# Mutating a minibinder against a NIPSNAP family protein

The target is a NIPSNAP family protein from Alphaproteobacteria.

Target sequence: MLIDHRTYTVKPGTMQAHLDIYEQYGLATQTKHLGQPLAYMFTESGEMNTIVHIWVYENAADREKRRAAMQADPDWHVYLKKNREAGYLVSQVTKLMTPAKFAKMSR

Starting binder sequence: SLSLLEIKINNEGMSEEELYEQFINLMKEVKEEVKDAKELKRLFRFIADDFVNFIDPEDPAIVNFYKALDKAKTLEDVIKALDNLEKAVKARQ

Structure prediction before any mutation:
């Protein structure tokens, strides 16, 4: 099992607008190819303007296959263009992680 | 190795050329750590997939890079794909 932990930051005051673009243009396509995210959340307090979303795969090959299918989907390109045009996304950190053997995780 | 896969991309105050420089420099670091063709190809695609959140996904420079990775069979092919991307980006500076 492979965990894809993603941390995004957005410009101050743009969180809801960014999430609206994702919900409208990206969510359906991403979940079609990747399945449901383990978590998708944004900061209430602490490091403000931050989104954490987490995806679960069988292994690195499964992740590669599912993401390649998503990246080939024209609907995903529509989302990427909308996201780039809006310009709310400031930074992105991606970590590939293994669950501890005592932690059960599923998609 | 997967320990090199903490990808940090910062778009604040950067030109597209500076973003491509970040991308190319990260792939050059990974190239020095990974000598298996299949693993290097996978890691280059992983990095590219995150990077396209910040650039035009239809930019010929990145489209041609993905096409070259899809066709790559050897370590030399994968390295050549990176070299060609760098040349394409530098040619328009």
């Amino acid at each position: 099992m492979l965990i894809d932990h993603r941390t995004y930051t957005v410009k101050p005051g743009t969180m809801q607008a960014h999430l609206d673009i994702y919900e409208q243009y990206g969510l359906a396509t991403q979940t079609k190819h990747l399945g449901q995210p383990l978590a998708y959340m944004f900061t209430e307090s602490g490091e403000m303007n931050t989104i954490v979303h987490i995806w679960v795969y069988e292994n690195a090959a499964d992740r590669e296959k599912r993401r390649a299918a998503m990246q080939a989907d024209p609907d995903w390109h529509v989302y990427l263009k909308k996201n780039r045009e809006a310009g709310y996304l400031v930074s992105q950190v991606t970590k590939l992680m293994t669950p501890a053997k005592f932690a059960k995780m599923s998609r | 190795s997967l320990s090199l896969l903490e990808i940090k991309i910062n778009n604040e105050g950067m030109s597209e050329e500076e973003l491509y420089e970040q991308f190319i420099n990260l792939m050059k670091e990974v190239k020095e750590e990974v000598k298996d063709a299949k693993e290097l190809k996978r890691l280059f695609r992983f990095i590219a997939d995150d990077f396209v959140n910040f650039i035009d996904p239809e930019d010929p420079a990145i489209v041609n890079f993905y096409k070259a990775l899809d066709k790559a069979k050897t370590l030399e092919d994968v390295i050549k794909a990176l070299d060609n991307l760098e040349k394409a980006v530098k040619a328009r500076q």

All structures and binding changes described here are a computational model's predictions, not experimental observations.

## P57A

The predicted effect of P57A is positive. Binder position 57 sits in the loop after helix 2, where proline rests against the target's helical residues H77 and L80. Alanine only grazes those two, but the neighboring binder residue D56 gains a salt bridge with target R84. Proline restricts the backbone, so removing it may let the loop settle where that charge pair can form. This variant becomes the parent sequence.

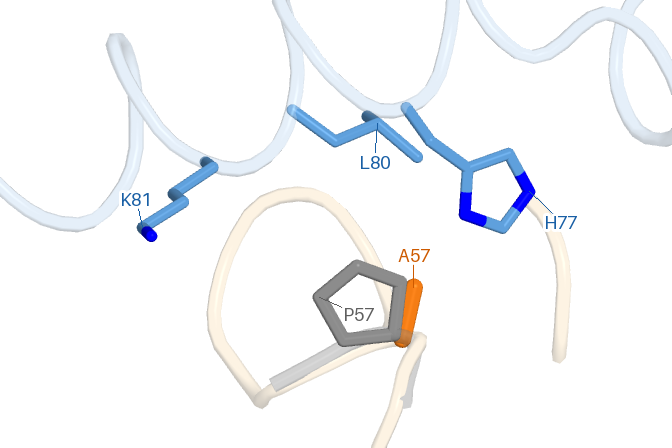
P57A with target H77, L80 and K81, showing the old side chain in gray, the new one in orange and the target's residues in blue. Throughout, dashed lines are the polar contacts of just the one model drawn; the description keeps to bonds found in a majority of the models.

## L4V

L4V leaves the modelled interaction about the same. In the binder's N-terminal loop, leucine and valine both just brush target L96, so a shorter side chain probably has little to lose. Binder R42 also loses a contact with target A60, at no evident cost. The parent sequence keeps L4.

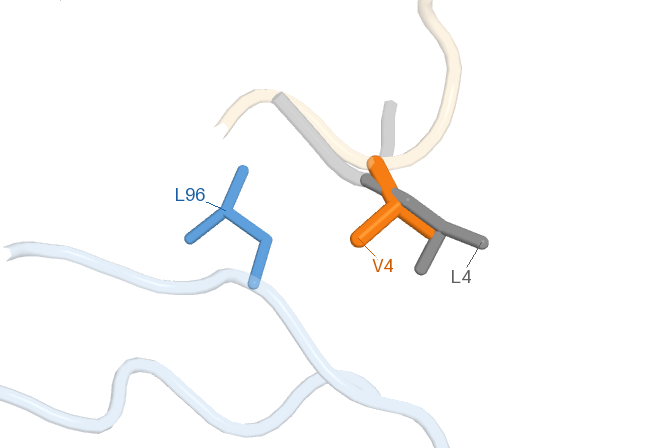
L4V beside target L96.

## F46W

F46W is predicted to stabilize the complex. On binder helix 2, phenylalanine lies against target R63, from a helix, and T94 and L96, from a strand. Tryptophan keeps those contacts and adds a hydrogen bond to T94, while binder R42 loses its contact with target A60. The indole ring offers a broad nonpolar face plus an NH donor, which plausibly suits a site with a hydroxyl next to a leucine. W46 is carried forward.

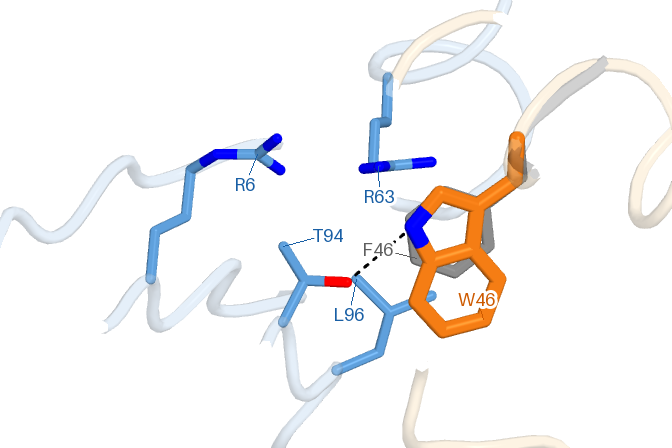
F46W among target R6, R63, T94 and L96.

## I9Q

With I9Q, the variant comes out behind in the prediction. I9 belongs to the binder's strand, which pairs with a target strand through backbone hydrogen bonds, here to Q92. Glutamine pairs with target V90 instead and also hydrogen bonds to the backbone of L89.

The strand as a whole slips by two residues: binder L5 replaces I7 opposite target T94, and binder S3 pairs with L96. Binder L4 takes over from E6 against target K95, and binder K8 leaves target V93. Isoleucine is hydrophobic and favors strands, so it may help hold the original register. I9 stays.

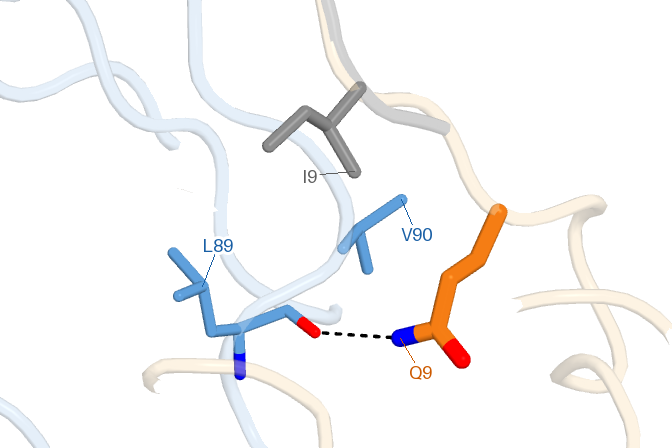
I9Q near target L89 and V90, with the old binder superimposed on the new pose.

## R45A/V52I/E58K

The modelled interaction gets much weaker with R45A/V52I/E58K. On binder helix 2, alanine gives up R45's slight contact with target A68, and isoleucine sits against target L80 as V52 does. In the following loop, lysine skims target H77 just as E58 does.

Elsewhere, binder D49 loses contact with target Q71, and the salt bridge from binder D56 to target R84 disappears. Reversing a charge near D56 might unsettle the loop, but the three mutations cannot be separated here. None is kept.

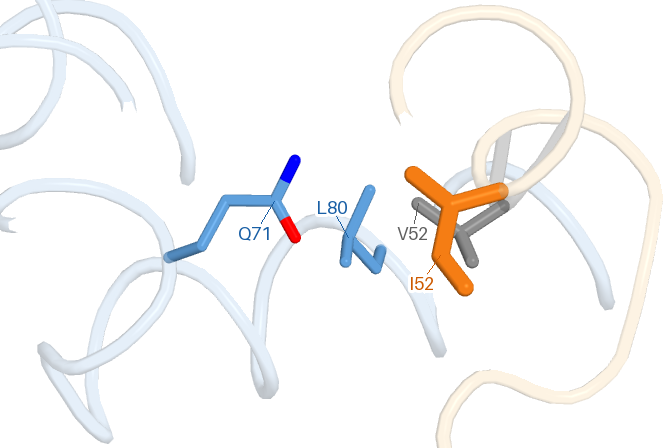
V52I with target Q71 and L80.

## I7L/R45W/N53V

I7L/R45W/N53V is far less likely to bind, by the model. Leucine preserves the binder strand's backbone bond to target T94. On helix 2, tryptophan spreads across target E64, R67 and A68, where R45 hardly reaches the surface. Valine at 53 keeps the backbone hydrogen bond to target N83 and meets L80 and L89, but cannot make asparagine's hydrogen bond to Q92.

Binder D49 rearranges, gaining a salt bridge with target R63 and altering its contacts with R67 and Q71. Binder W46 loses both its contact with R63 and its bond to T94. The added nonpolar contact may be a poor trade for those hydrogen bonds, though no single mutation can be blamed. The parent sequence is unchanged.

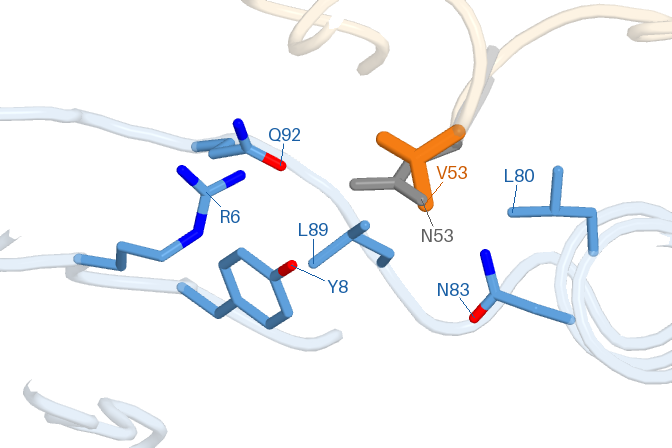
N53V surrounded by target R6, Y8, L80, N83, L89 and Q92.

## R42K

R42K is predicted to destabilize the complex. From binder helix 2, arginine lies along target E64 and forms a salt bridge with it. Lysine still touches E64 but makes no bridge, and the one between binder D49 and target R67 goes too. Positive charge alone seems insufficient: arginine's longer reach and flat guanidinium group probably engage the carboxylate better. R42 is retained.

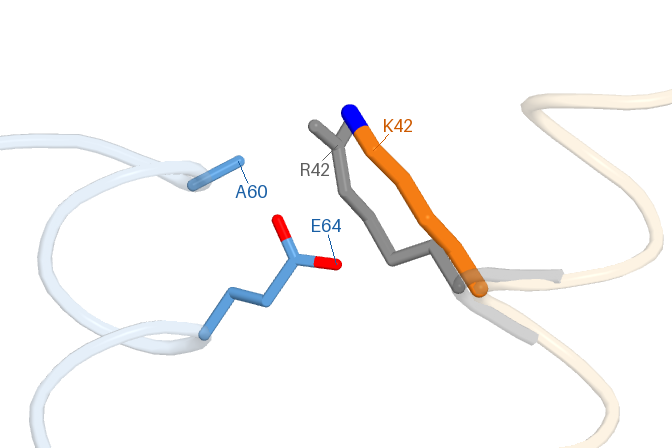
R42K next to target A60 and E64.

## L5F/I9Y/N11D

For L5F/I9Y/N11D, the predicted effect is strongly negative. In the binder's N-terminal loop, phenylalanine loses L5's backbone bond to target L96 and only grazes T94. Y9 in the strand and D11 just beyond it keep their backbone bonds to target Q92 and V90.

Farther away, binder W46 loses its hydrogen bond to target T94, and binder D56 comes off target R84 altogether. The bulkier rings may alter how the strand fits against the rest of the binder, but the individual contributions are unknown. All three mutations are dropped.

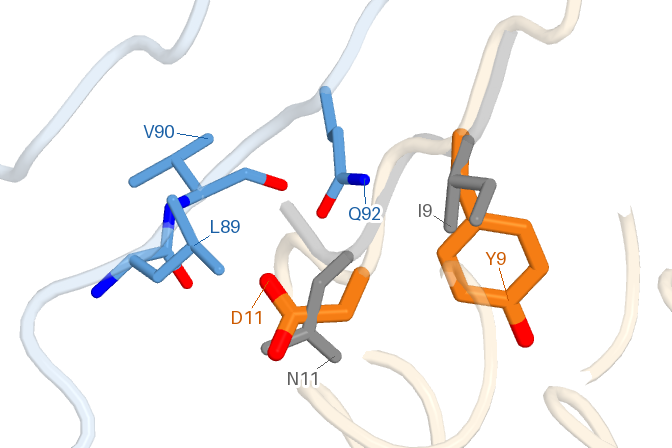
I9Y and N11D alongside target L89, V90 and Q92.

## N11Y

N11Y makes the modelled interaction weaker. Both asparagine and tyrosine form the backbone bond to target V90, so the contacts do not explain the result. One possibility is that the loop leaving the binder's strand prefers asparagine, which readily adopts turn conformations. The parent sequence keeps N11.

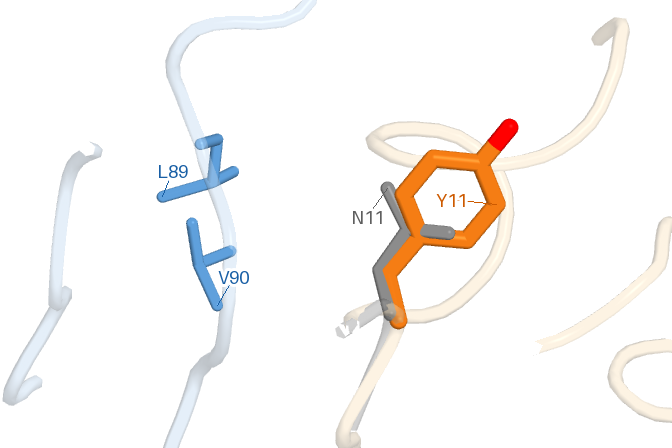
N11Y near target L89 and V90.

## I7F

The I7F variant is less likely to bind, by the model. The binder strand keeps its backbone bond from position 7 to target T94. However, binder W46 loses its hydrogen bond to that same threonine, and binder V52 loses contact with target L80. A large ring here may crowd the space between the binder's strand and helix 2, shifting the helix on the target. The mutation is discarded.

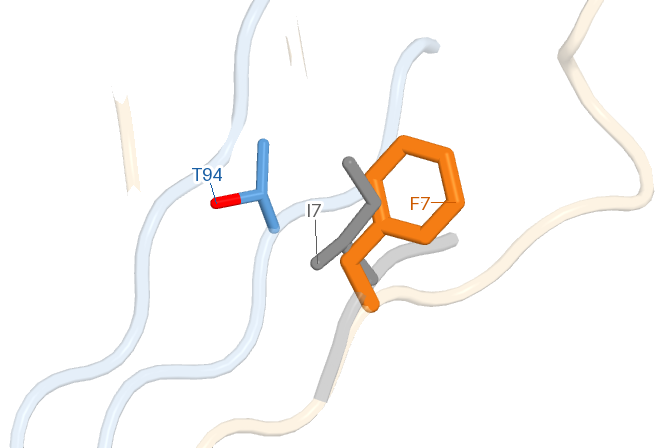
I7F opposite target T94.

## D50T

D50T comes out far behind in the prediction. Aspartate on binder helix 2 ties together the target's strands, forming a salt bridge with R6 and hydrogen bonds to Q92 and T94. Threonine only leans against Q92. It has no charge to pair with arginine, and its hydroxyl replaces none of the lost bonds. Because this is a single mutation, it is good evidence that the modelled interface depends on that carboxylate. D50 stays.

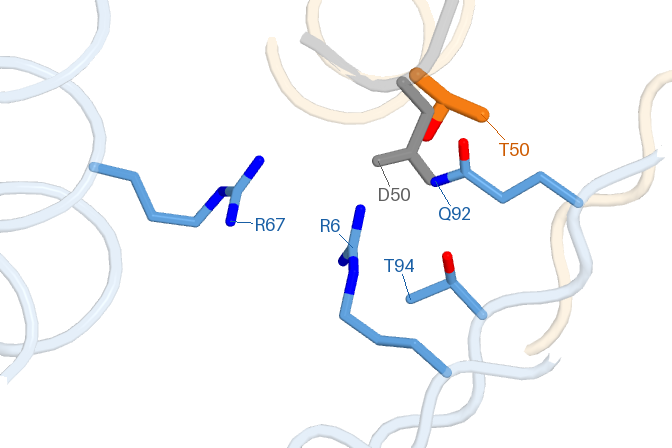
D50T with target R6, R67, Q92 and T94.

## L5K

L5K has no appreciable predicted effect. Leucine in the binder's N-terminal loop makes a backbone bond to target L96, whereas lysine has only glancing contact with T94, K95 and L96. This end of the strand pairing appears able to fray at little cost, which suggests that losing the same bond does not by itself explain L5F/I9Y/N11D. The parent sequence keeps L5.

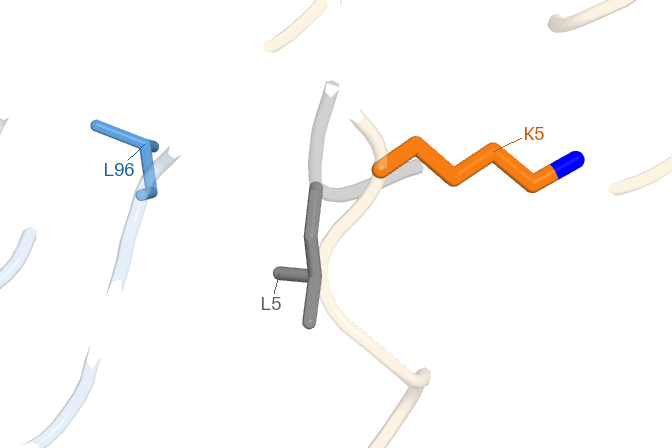
L5K beside target L96.

## E6D/D56E/E58V

E6D/D56E/E58V is predicted to destabilize the complex substantially. Just before the binder's strand, the shorter aspartate keeps E6's salt bridge with target K95 but loses contact with V93. In the loop after helix 2, E56 still touches and pairs with target R84, and V58 brushes target H77 much as glutamate does.

These small contact changes do not account for so large a drop. Side-chain length or loop conformation may matter even when charge pairs survive, but the cause is unresolved. The variant is not kept.

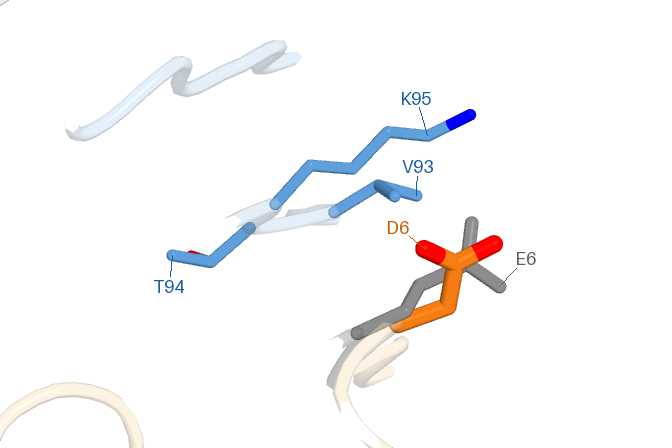
E6D with target V93, T94 and K95.

## I7Y/I9N/R42Y

With I7Y/I9N/R42Y, the modelled interaction becomes far weaker. Binder positions 7 and 9 lose their backbone bonds to target T94 and Q92, leaving only light contact with that strand. On helix 2, tyrosine touches target A60 and E64 and hydrogen bonds to R63, but cannot reproduce R42's salt bridge with E64.

Binder E12 leaves target V90, binder V52 leaves L80, and binder W46 loses its bond to T94. New contacts, from binder E16 to target R84 (a salt bridge) and from binder A57 to L80, evidently do not compensate. Other substitutions at each mutated position are unfavorable alone, so all three may contribute. The parent sequence stands.

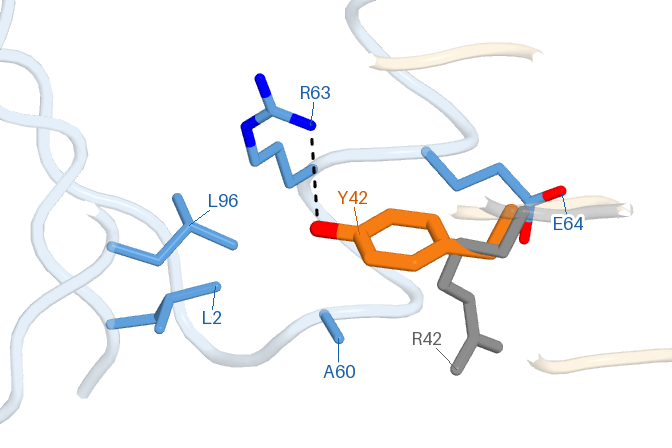
R42Y among target L2, A60, R63, E64 and L96.

## I7V/F23M/K41R

I7V/F23M/K41R comes out ahead in the prediction. Valine, small and well suited to strands, preserves the backbone bond to target T94. Position 23 on binder helix 1 has no consistent target contact as either phenylalanine or methionine, so any effect there is probably indirect. On helix 2, K41 has no lasting contact either, but arginine forms a salt bridge with target E64.

Binder W46 also gains contact with target K95, while binder V52 loses its contact with L80. The new salt bridge is an appealing explanation, although no variant isolates it. All three mutations enter the parent sequence.

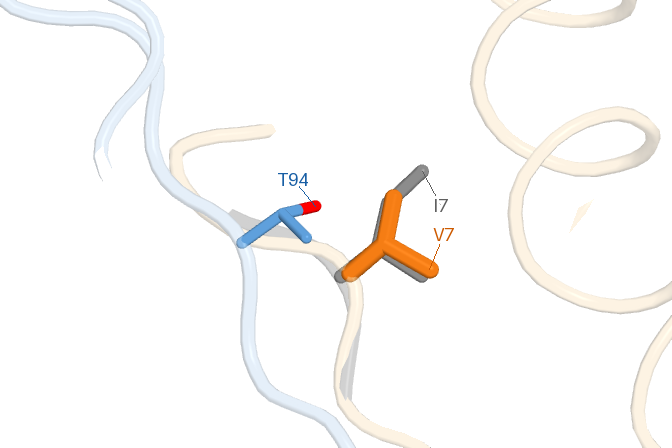
I7V opposite target T94.

## K8R

The prediction is essentially unchanged by K8R. Lysine and arginine on the binder's strand both lie against target V93. That contact probably uses the aliphatic stem they share, leaving the charged tip with little role. K8 is retained.

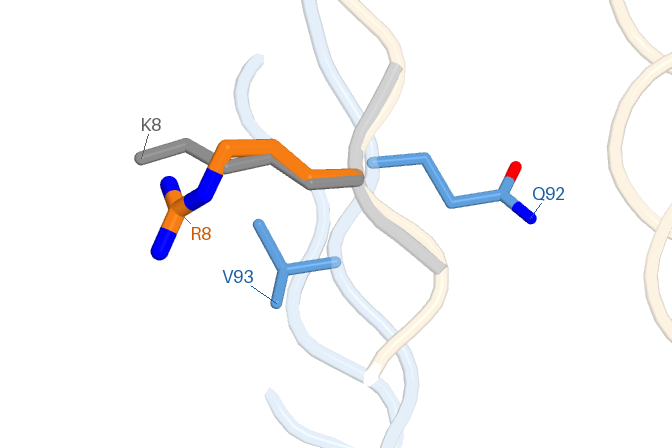
K8R near target Q92 and V93.

## S3K

S3K is about as likely to bind as the parent sequence, by the model. Neither serine nor lysine, near the binder's N terminus, stays in contact with the target, so the added charge appears to find no partner. S3 remains.

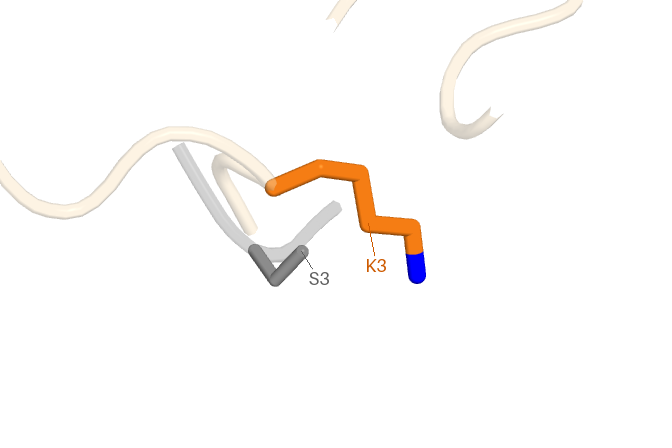
S3K, with no target residue close enough to be drawn.

## R45L

For R45L, the predicted effect is neutral. Arginine on binder helix 2 only skims target E64 and A68. Leucine settles against E64, while binder R42 loses its close packing with target A61 and E64. The gain and loss may cancel, and this position does not seem to require a charge. The parent sequence keeps R45.

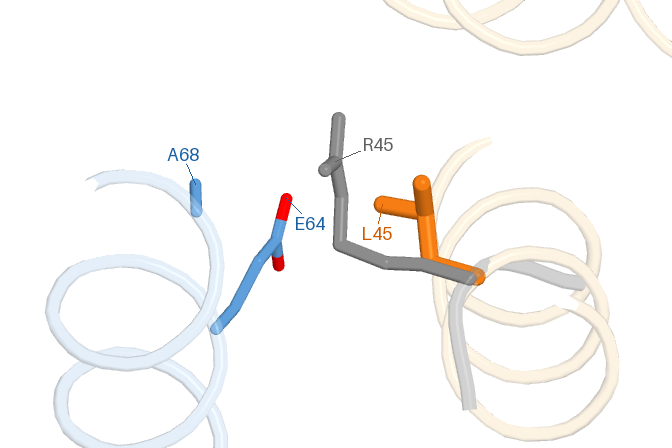
R45L with target E64 and A68.

## The resulting design

The best design carries I7V/F23M/K41R/F46W/P57A. It is predicted to bind far better than the starting sequence, and the model is confident in its interface.

Final binder sequence: SLSLLEVKINNEGMSEEELYEQMINLMKEVKEEVKDAKELRRLFRWIADDFVNFIDAEDPAIVNFYKALDKAKTLEDVIKALDNLEKAVKARQ

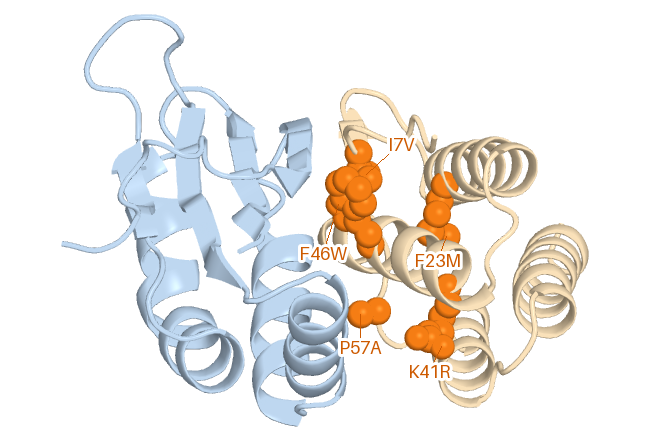
The whole final complex, with the target in pale blue, the binder in pale orange and the side chains that differ from the start as orange spheres.

## What the predictions favor for this target

The predictions favor a binder strand that pairs with the target's strand, with binder positions 7, 9 and 11 bonded to the backbones of T94, Q92 and V90. The preferred side chains are valine or isoleucine at 7, isoleucine at 9 and asparagine at 11. Aromatics at 7 or 11 and glutamine at 9 are disfavored, even though backbone bonds can persist.

On binder helix 2, the clearest preference is for aspartate at 50, facing target R6, Q92 and T94. Tryptophan at 46 covers target R63, K95 and L96 and hydrogen bonds to T94. Target E64 is best served by arginine rather than lysine at 42, with arginine at 41 supported only as part of a combination. The best design also keeps binder D49 paired with target R67, N53 bonded to Q92 and F54 against L89, S91 and Q92, though none is tested alone.

In the following binder loop, alanine is favored over proline at 57, with D56 reaching target R84. Binder positions 3, 4, 5, 8 and 45 tolerate the single mutations tried but gain nothing. The main things to avoid, by the model, are shifting the strand's register, crowding it with large rings and giving up the polar contacts of helix 2.